The target is an RNA polymerase alpha subunit C-terminal domain-containing protein from Hyphomicrobiales.

Target sequence: MQSPHSPVDDLELSVRTGNVLRRYGITTIDRFLQLTKPEVMFFRHAGAKTWREIQEVQINLRRNERRQSLPGRAAELLRGLNELGPELAQAGFFIRPDAKGRLRLGRYVTKEDFDEEN

Starting minibinder sequence: MSREEKEEFVRKAKRLERKLEEKLAELESILREEKLDEDTEEYLKDLREDIKRFIEIIRRERRRVERELAQ

Here is the predicted structure of the unmutated complex.
């Protein structure tokens, strides 16, 4: 049985990454969100794969936090925008969040590029 | 693209432009009417500019394809 539950234990992380975070006392979501690549690469038993996993979860948490903190009208607007994703794709565009959680529009170069992405 | 594919693209693009313009109008209404903290306001303003850019890109591509159809 591991130590008393911490908020970080609820994150979808590999066992290895979870053990690294526990070793270095990273137990709160706020502290987890503050982790940087240099910090993580300095941790024992952590490397580029560990950092990529952490970064992906940080991006998802930031995106979800923005969505949850918005007024109801804004949250509904964002949901409606995300629902346009398939229609955008049929017109040759895509919509994806960046590392800061902001939506970005891109254009597929060819139909083949589009099919490969979907 | 075949002529038929170009015509379908134009129809889909026009519909998408209208839907995005409706979202933009609602977003502008939110920015005008809601009391927002500074972080939320900044994010929604960035999103407004993103939606404007989406519309401009789609409109530009639609007009290019429409010109090809007119030849």
């Amino acid at each position: 049985m591991q130590s008393p539950h911490s908020p970080v234990d609820d994150l979808e992380l590999s066992v290895r990454t979870g053990n690294v975070l526990r070793r270095y006392g990273i137990t709160t979501i706020d502290r987890f969100l503050q982790l940087t690549k240099p910090e993580v690469m300095f941790f024992r038993h952590a490397g580029a794969k560990t950092w990529r996993e952490i970064q992906e979860v940080q991006i998802n948490l930031r995106r979800n936090e923005r969505r949850q903190s918005l007024p109801g009208r804004a949250a509904e607007l964002l949901r409606g925008l995300n629902e346009l994703g398939p229609e955008l794709a049929q017109a040759g565009f895509f919509i994806r969040p960046d590392a800061k959680g902001r939506l970005r529009l891109g254009r597929y170069v060819t139909k083949e590029d589009f099919d490969e992405e979907n | 693209m075949s002529r038929e594919e170009k015509e379908e693209f134009v129809r889909k693009a026009k519909r998408l432009e209208r839907k995005l313009e409706e979202k933009l109008a609602e977003l502008e209404s939110i920015l005008r009417e809601e009391k927002l903290d500074e972080d939320t306001e900044e994010y929604l303003k960035d999103l407004r500019e993103d939606i404007k850019r989406f519309i401009e890109i789609i409109r530009r591509e639609r007009r290019r394809v429409e010109r090809e159809l007119a030849q």

All structures and binding effects described here come from computation, not from measurement.

## Candidate 1: D46S

What happens when D46, in the binder's second helix, becomes serine?

Prediction: D46S leaves predicted affinity about the same. The aspartate forms a salt bridge with the target's R102, which the short, neutral serine only grazes. That charge pair appears dispensable, and the starting design stays.

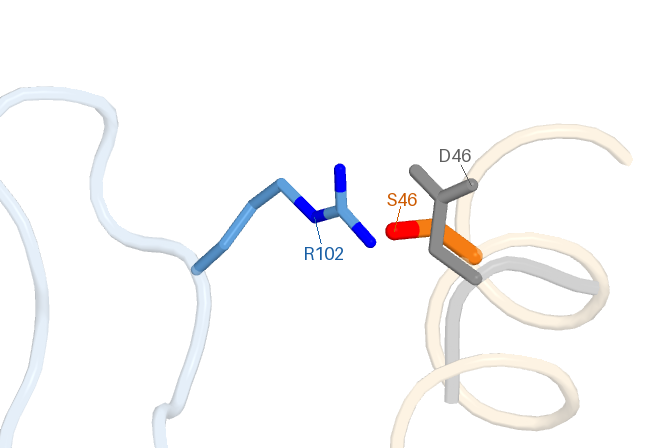
D46S beside the target's R102, with the old side chain in gray, the new one in orange and target residues in blue. In every panel, a dashed line is a polar contact in that particular model; only those that persist from model to model count as bonds in the text.

## Candidate 2: E26I

How does isoleucine compare with E26 in the binder's first helix?

Prediction: E26I is about level by the score and is not kept. Glutamate pairs with the target's R73 and rests against its L77, while isoleucine keeps only the L77 contact. The binder's E33 and E34 also pair with R73, which may make this salt bridge easy to spare.

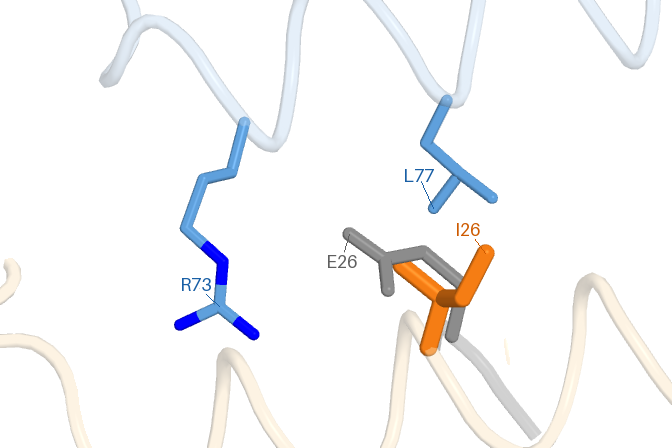
E26I with the target's R73 and L77.

## Candidate 3: D46E and L47A

What comes of combining D46E and L47A in the second helix?

Prediction: The pair is expected to reduce affinity and is dropped. E46 touches the target's R102 without the former salt bridge, and A47 loses leucine's contact with the target's L81. The binder's K23 and L27 also lose their packing against target L77. Since D46S gives up the same salt bridge at no apparent cost, lost hydrophobic packing is the likelier cause.

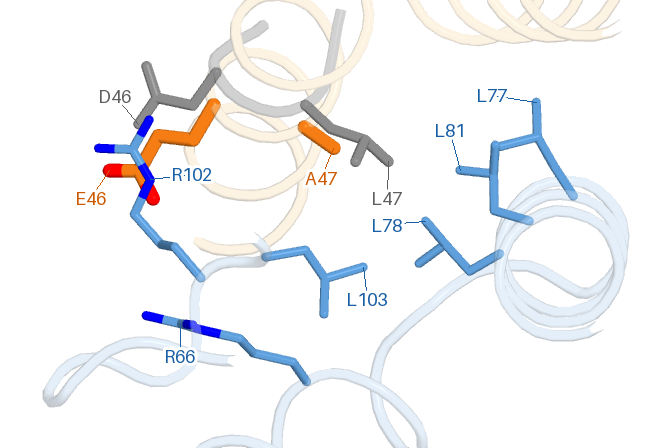
D46E and L47A among target residues including L81 and R102.

## Candidate 4: K19V, I30F and E33G

How does the first helix respond to K19V, I30F and E33G?

Prediction: This candidate comes out far behind, with no reliable binding pose, and is discarded. Beforehand, the binder's K19 and E33 form salt bridges with the target's E87 and R73, and I30 sits against target R73 and A74. Lost charges, a bulky ring and a helix-weakening glycine could each contribute.

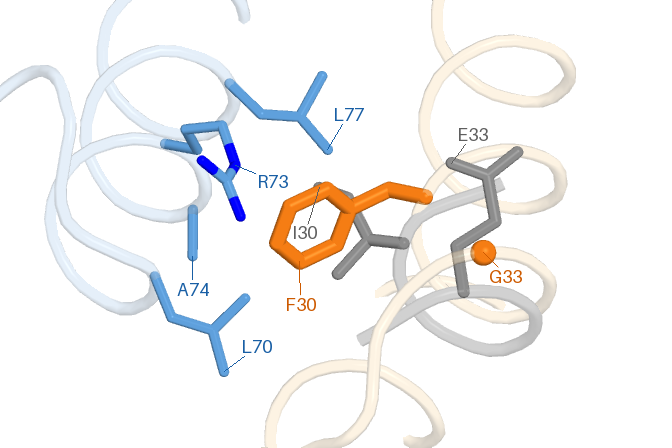
I30F and E33G near the target's L70, R73, A74 and L77.

## Candidate 5: L27A

What does alanine do in place of the first helix's L27?

Prediction: L27A is predicted to be helpful and becomes the best design so far. Leucine packs against the target's L77, which alanine hardly reaches. Elsewhere, the binder's F9 gains a contact with target R107, and its D50 forms a salt bridge with target R102. A smaller side chain may let the helices settle more favorably against the target.

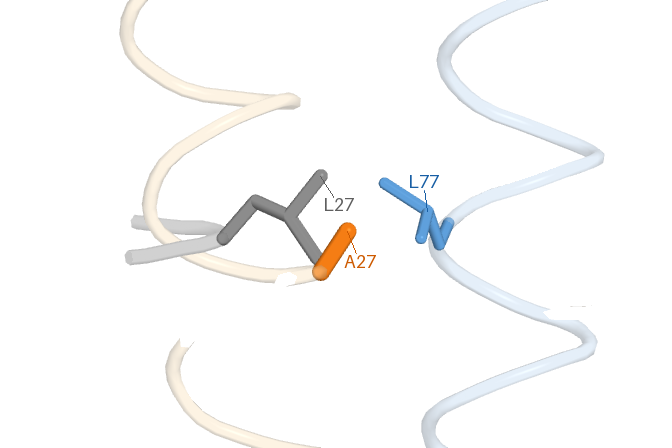
L27A next to the target's L77.

## Candidate 6: K12L

Does K12L, early in the first helix, make a difference?

Prediction: Predicted affinity barely moves. Lysine touches the target's A91, and leucine reaches both A91 and Q90. The extra contact brings no clear benefit, so the L27A design stays.

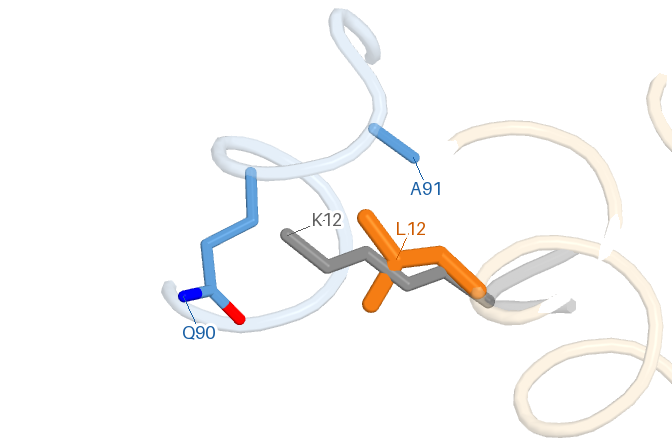
K12L with the target's Q90 and A91.

## Candidate 7: K19M and L47A

What about one mutation in each helix, K19M and L47A?

Prediction: Predicted affinity decreases sharply, and neither is kept. M19 still touches the target's L84 but loses lysine's packing and salt bridge with its E87. A47 gives up target L77 and L81 and only brushes L78, while the binder's D50 loses its bridge to target R102. Both the missing charge and the thinner hydrophobic packing are plausible causes.

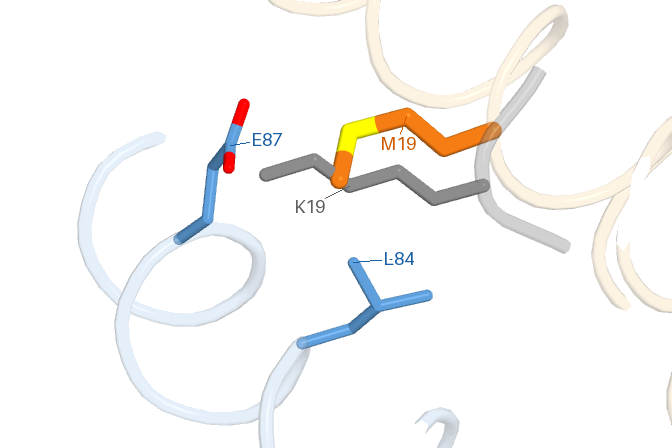
K19M beside the target's L84 and E87.

## Candidate 8: E26M, A27I and Y43E

How do E26M and A27I in the first helix fare alongside Y43E in the second?

Prediction: The trio is far inferior by the score and is set aside. M26 keeps the contact with target L77 but not the salt bridge to target R73, and I27 restores packing against L77. E43 loses tyrosine's light touch on target L78. Renewed bulk at position 27 may undo the benefit of alanine, though a charge near the target's leucines could also hurt.

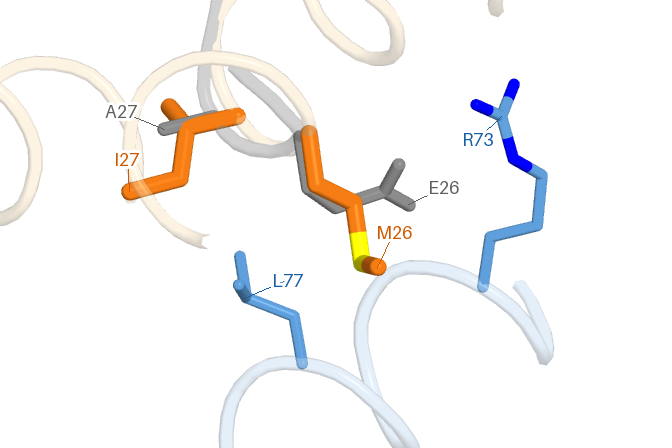
E26M and A27I with the target's R73 and L77.

## Candidate 9: K12L, E34D and F54I

What follows from K12L together with E34D in the binder's loop and F54I in its second helix?

Prediction: The combination is expected to enhance affinity and becomes the best design so far. L12 touches the target's E87, Q90 and A91, and D34 keeps the salt bridge to its R73 while adding packing. Where F54 lies against target I95, L103, R104 and L105, the smaller I54 meets F93, L105 and G106.

The binder's Y43 gains packing and a hydrogen bond to the backbone of target L103, although its F9 loses contacts and its E26 loses the bridge to target R73. K12L alone changes little, which hints at the other mutations or a joint effect, but none can be credited individually.

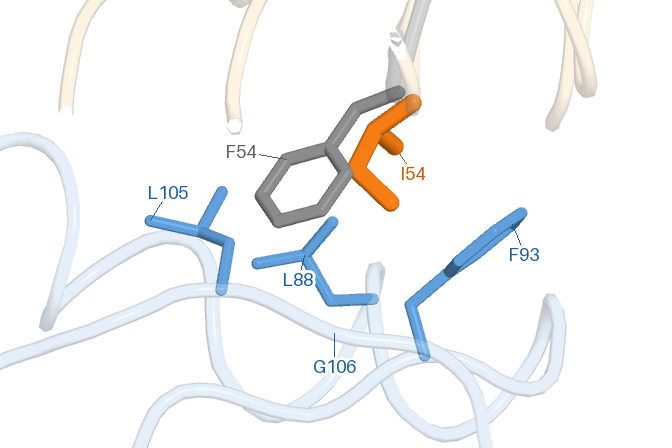
F54I with the target's L88, F93, L105 and G106, the old binder laid onto the new pose.

## Candidate 10: L12Y

How does tyrosine compare with the binder's L12?

Prediction: L12Y comes out about even, so leucine stays. Tyrosine keeps the packing against the target's Q90 and A91 and hydrogen-bonds to the backbone of its E87 and A91. Hydrogen bonds can add little when they merely replace bonds to water, which may be the case here.

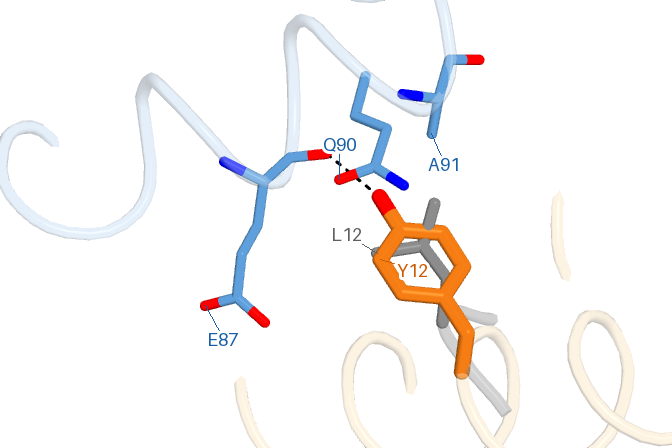
L12Y with the target's E87, Q90 and A91.

## Candidate 11: K19Y and L47W

What is the effect of two aromatic side chains, K19Y and L47W?

Prediction: They are predicted to be very harmful together and are discarded. No dependable pose emerges, so the new contacts are unknown. Tyrosine cannot reproduce lysine's salt bridge with the target's E87, and tryptophan may be too large for leucine's place against target L81.

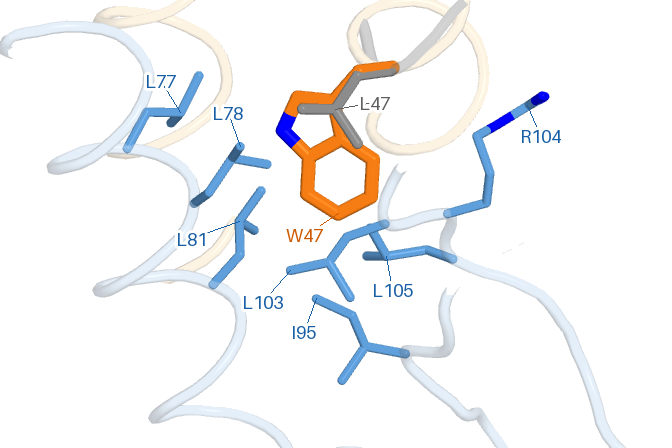
L47W among target residues including L77, L78 and L81, the variant laid onto the earlier design's pose.

## Candidate 12: L16F, L47R and D50E

Where do L16F, L47R and D50E take the design?

Prediction: Predicted affinity decreases steeply, the pose becomes uncertain, and the candidate is dropped. In the best design so far, L16 packs against the target's E87 and L88, and L47 against its L81. The binder's D50 pairs with target R104 and hydrogen-bonds to the backbone of target L105. Arginine in a hydrophobic site is a natural suspect, but the larger side chains at 16 and 50 may also fit poorly.

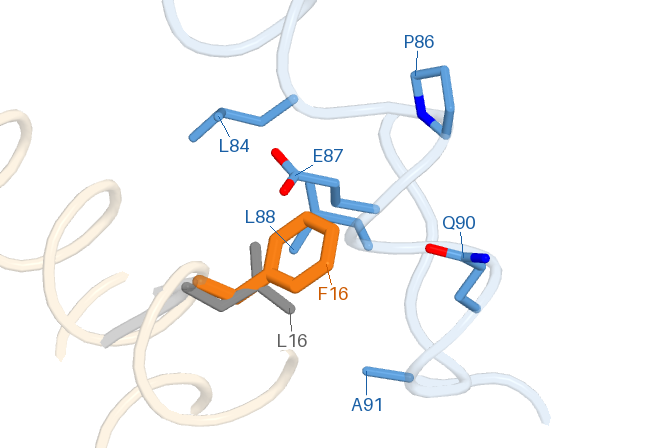
L16F near target residues including E87 and L88, the variant laid onto the earlier design's pose.

## Candidate 13: E26I and R53E

What happens when E26I is paired with R53E in the second helix?

Prediction: The pair is predicted to be harmless but brings no gain, and is not kept. Position 26 packs against the target's L77 either way. E53 loses arginine's hydrogen bond to the backbone of target L105, suggesting that this bond is not essential.

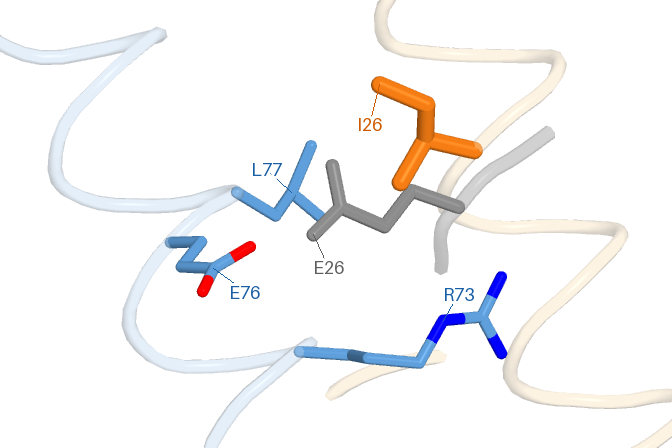
E26I with the target's R73, E76 and L77.

## Candidate 14: L47M and D50Q

How does the second helix respond to L47M and D50Q?

Prediction: Affinity is expected to stay about the same, and neither is carried forward. Flexible, hydrophobic M47 extends leucine's contact with target L81 to L77, L78 and L103. Q50 still touches target L105 but loses the backbone hydrogen bond and the salt bridge to target R104. Broader packing may offset the polar losses, or both mutations may matter little.

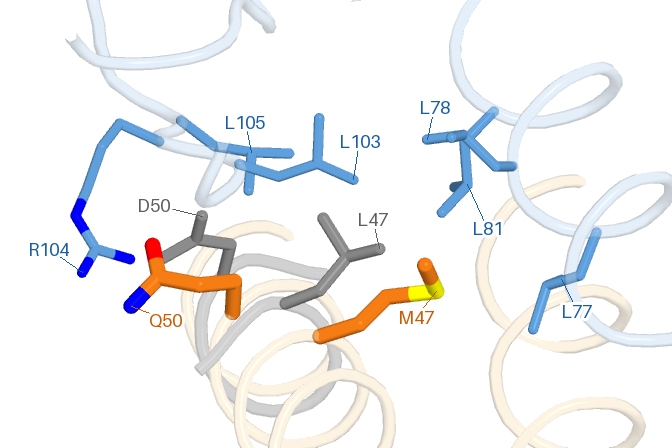
L47M and D50Q among target residues including L81, R104 and L105.

## Candidate 15: T40D and V65A

What do T40D and V65A do at opposite ends of the second helix?

Prediction: This candidate is superior by the score and becomes the best design so far. Position 40 touches the target's L70 before and after, and position 65 has no lasting target contact in either form. The contacts do not explain the gain. Aspartate near a helix's start and alanine within a helix can both stabilize it, so the benefit may lie in the binder's own fold.

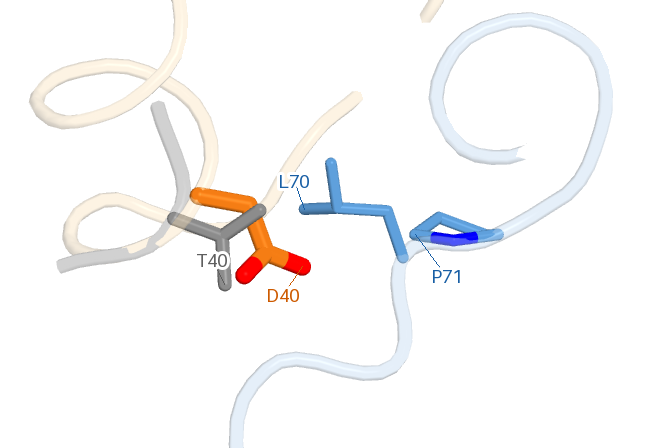
T40D beside the target's L70 and P71.

## Candidate 16: L16I and R64E

What changes with L16I in the first helix and R64E in the second?

Prediction: The result is roughly a tie by the score, and neither is kept. Isoleucine preserves leucine's packing against the target's E87 and L88. E64 loses arginine's salt bridge with target E116, a peripheral pairing that seems to contribute little.

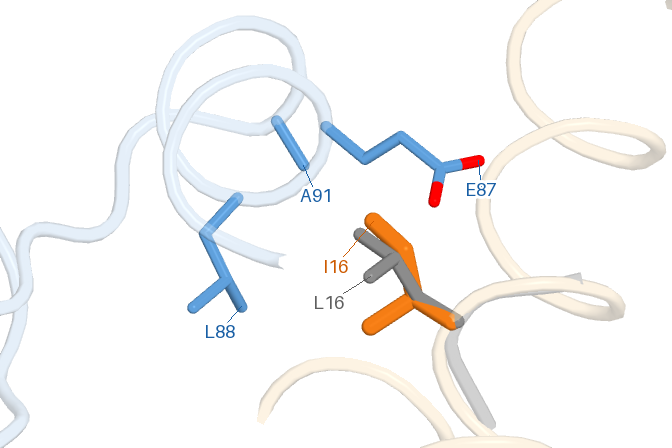
L16I with the target's E87, L88 and A91.

## Candidate 17: M1P

Does M1P, at the binder's N-terminus, matter?

Prediction: M1P is expected to be neutral and is not adopted. Neither side chain makes a stable target contact. The binder's D40 gains a salt bridge with target R66, without a clear benefit.

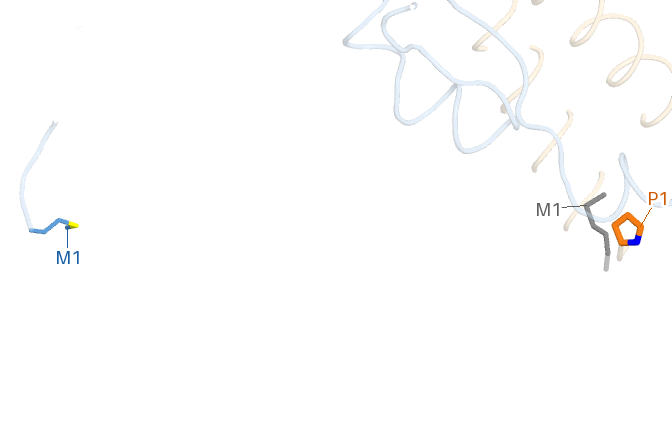
The binder's M1P with the target's own M1.

## What this target wants

The best design overall is candidate 15, carrying K12L, L27A, E34D, T40D, F54I and V65A. It comes out far ahead of the start in the prediction, with a confidently modelled interface.

Final sequence: MSREEKEEFVRLAKRLERKLEEKLAEAESILREDKLDEDDEEYLKDLREDIKRIIEIIRRERRRAERELAQ

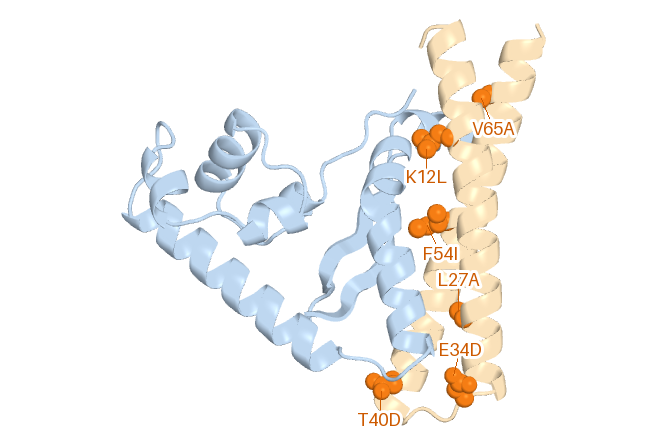
The final complex, with the target in pale blue, the binder in pale orange and side chains that differ from the start as orange spheres.

The predictions favor medium-sized hydrophobic side chains along the target's nonpolar surface. Binder L16 meets target L88, I30 meets A74 and L77, L47 and I51 meet L81, and I54, I57 and I58 meet F93. Position 27 does better with alanine than leucine, the only gain traced to a single mutation. Binder Y43 adds packing and a hydrogen bond to the backbone of target L103.

Complementary charges surround this core: binder R15 and K19 pair with target E87, E33 and D34 with R73, D50 with R104, and E61 with R107. Positions 12, 26, 46, 53 and 64 appear more forgiving, and extra contacts alone do not assure a gain.

The predictions argue against replacing K19 with an uncharged residue, or putting alanine, tryptophan or arginine at position 47, where leucine or methionine fits. Phenylalanine at 16 or 30 and renewed bulk at 27 also appear only in candidates that fall far behind. All of these warnings come from combined mutations, so the blame at any one position remains an inference.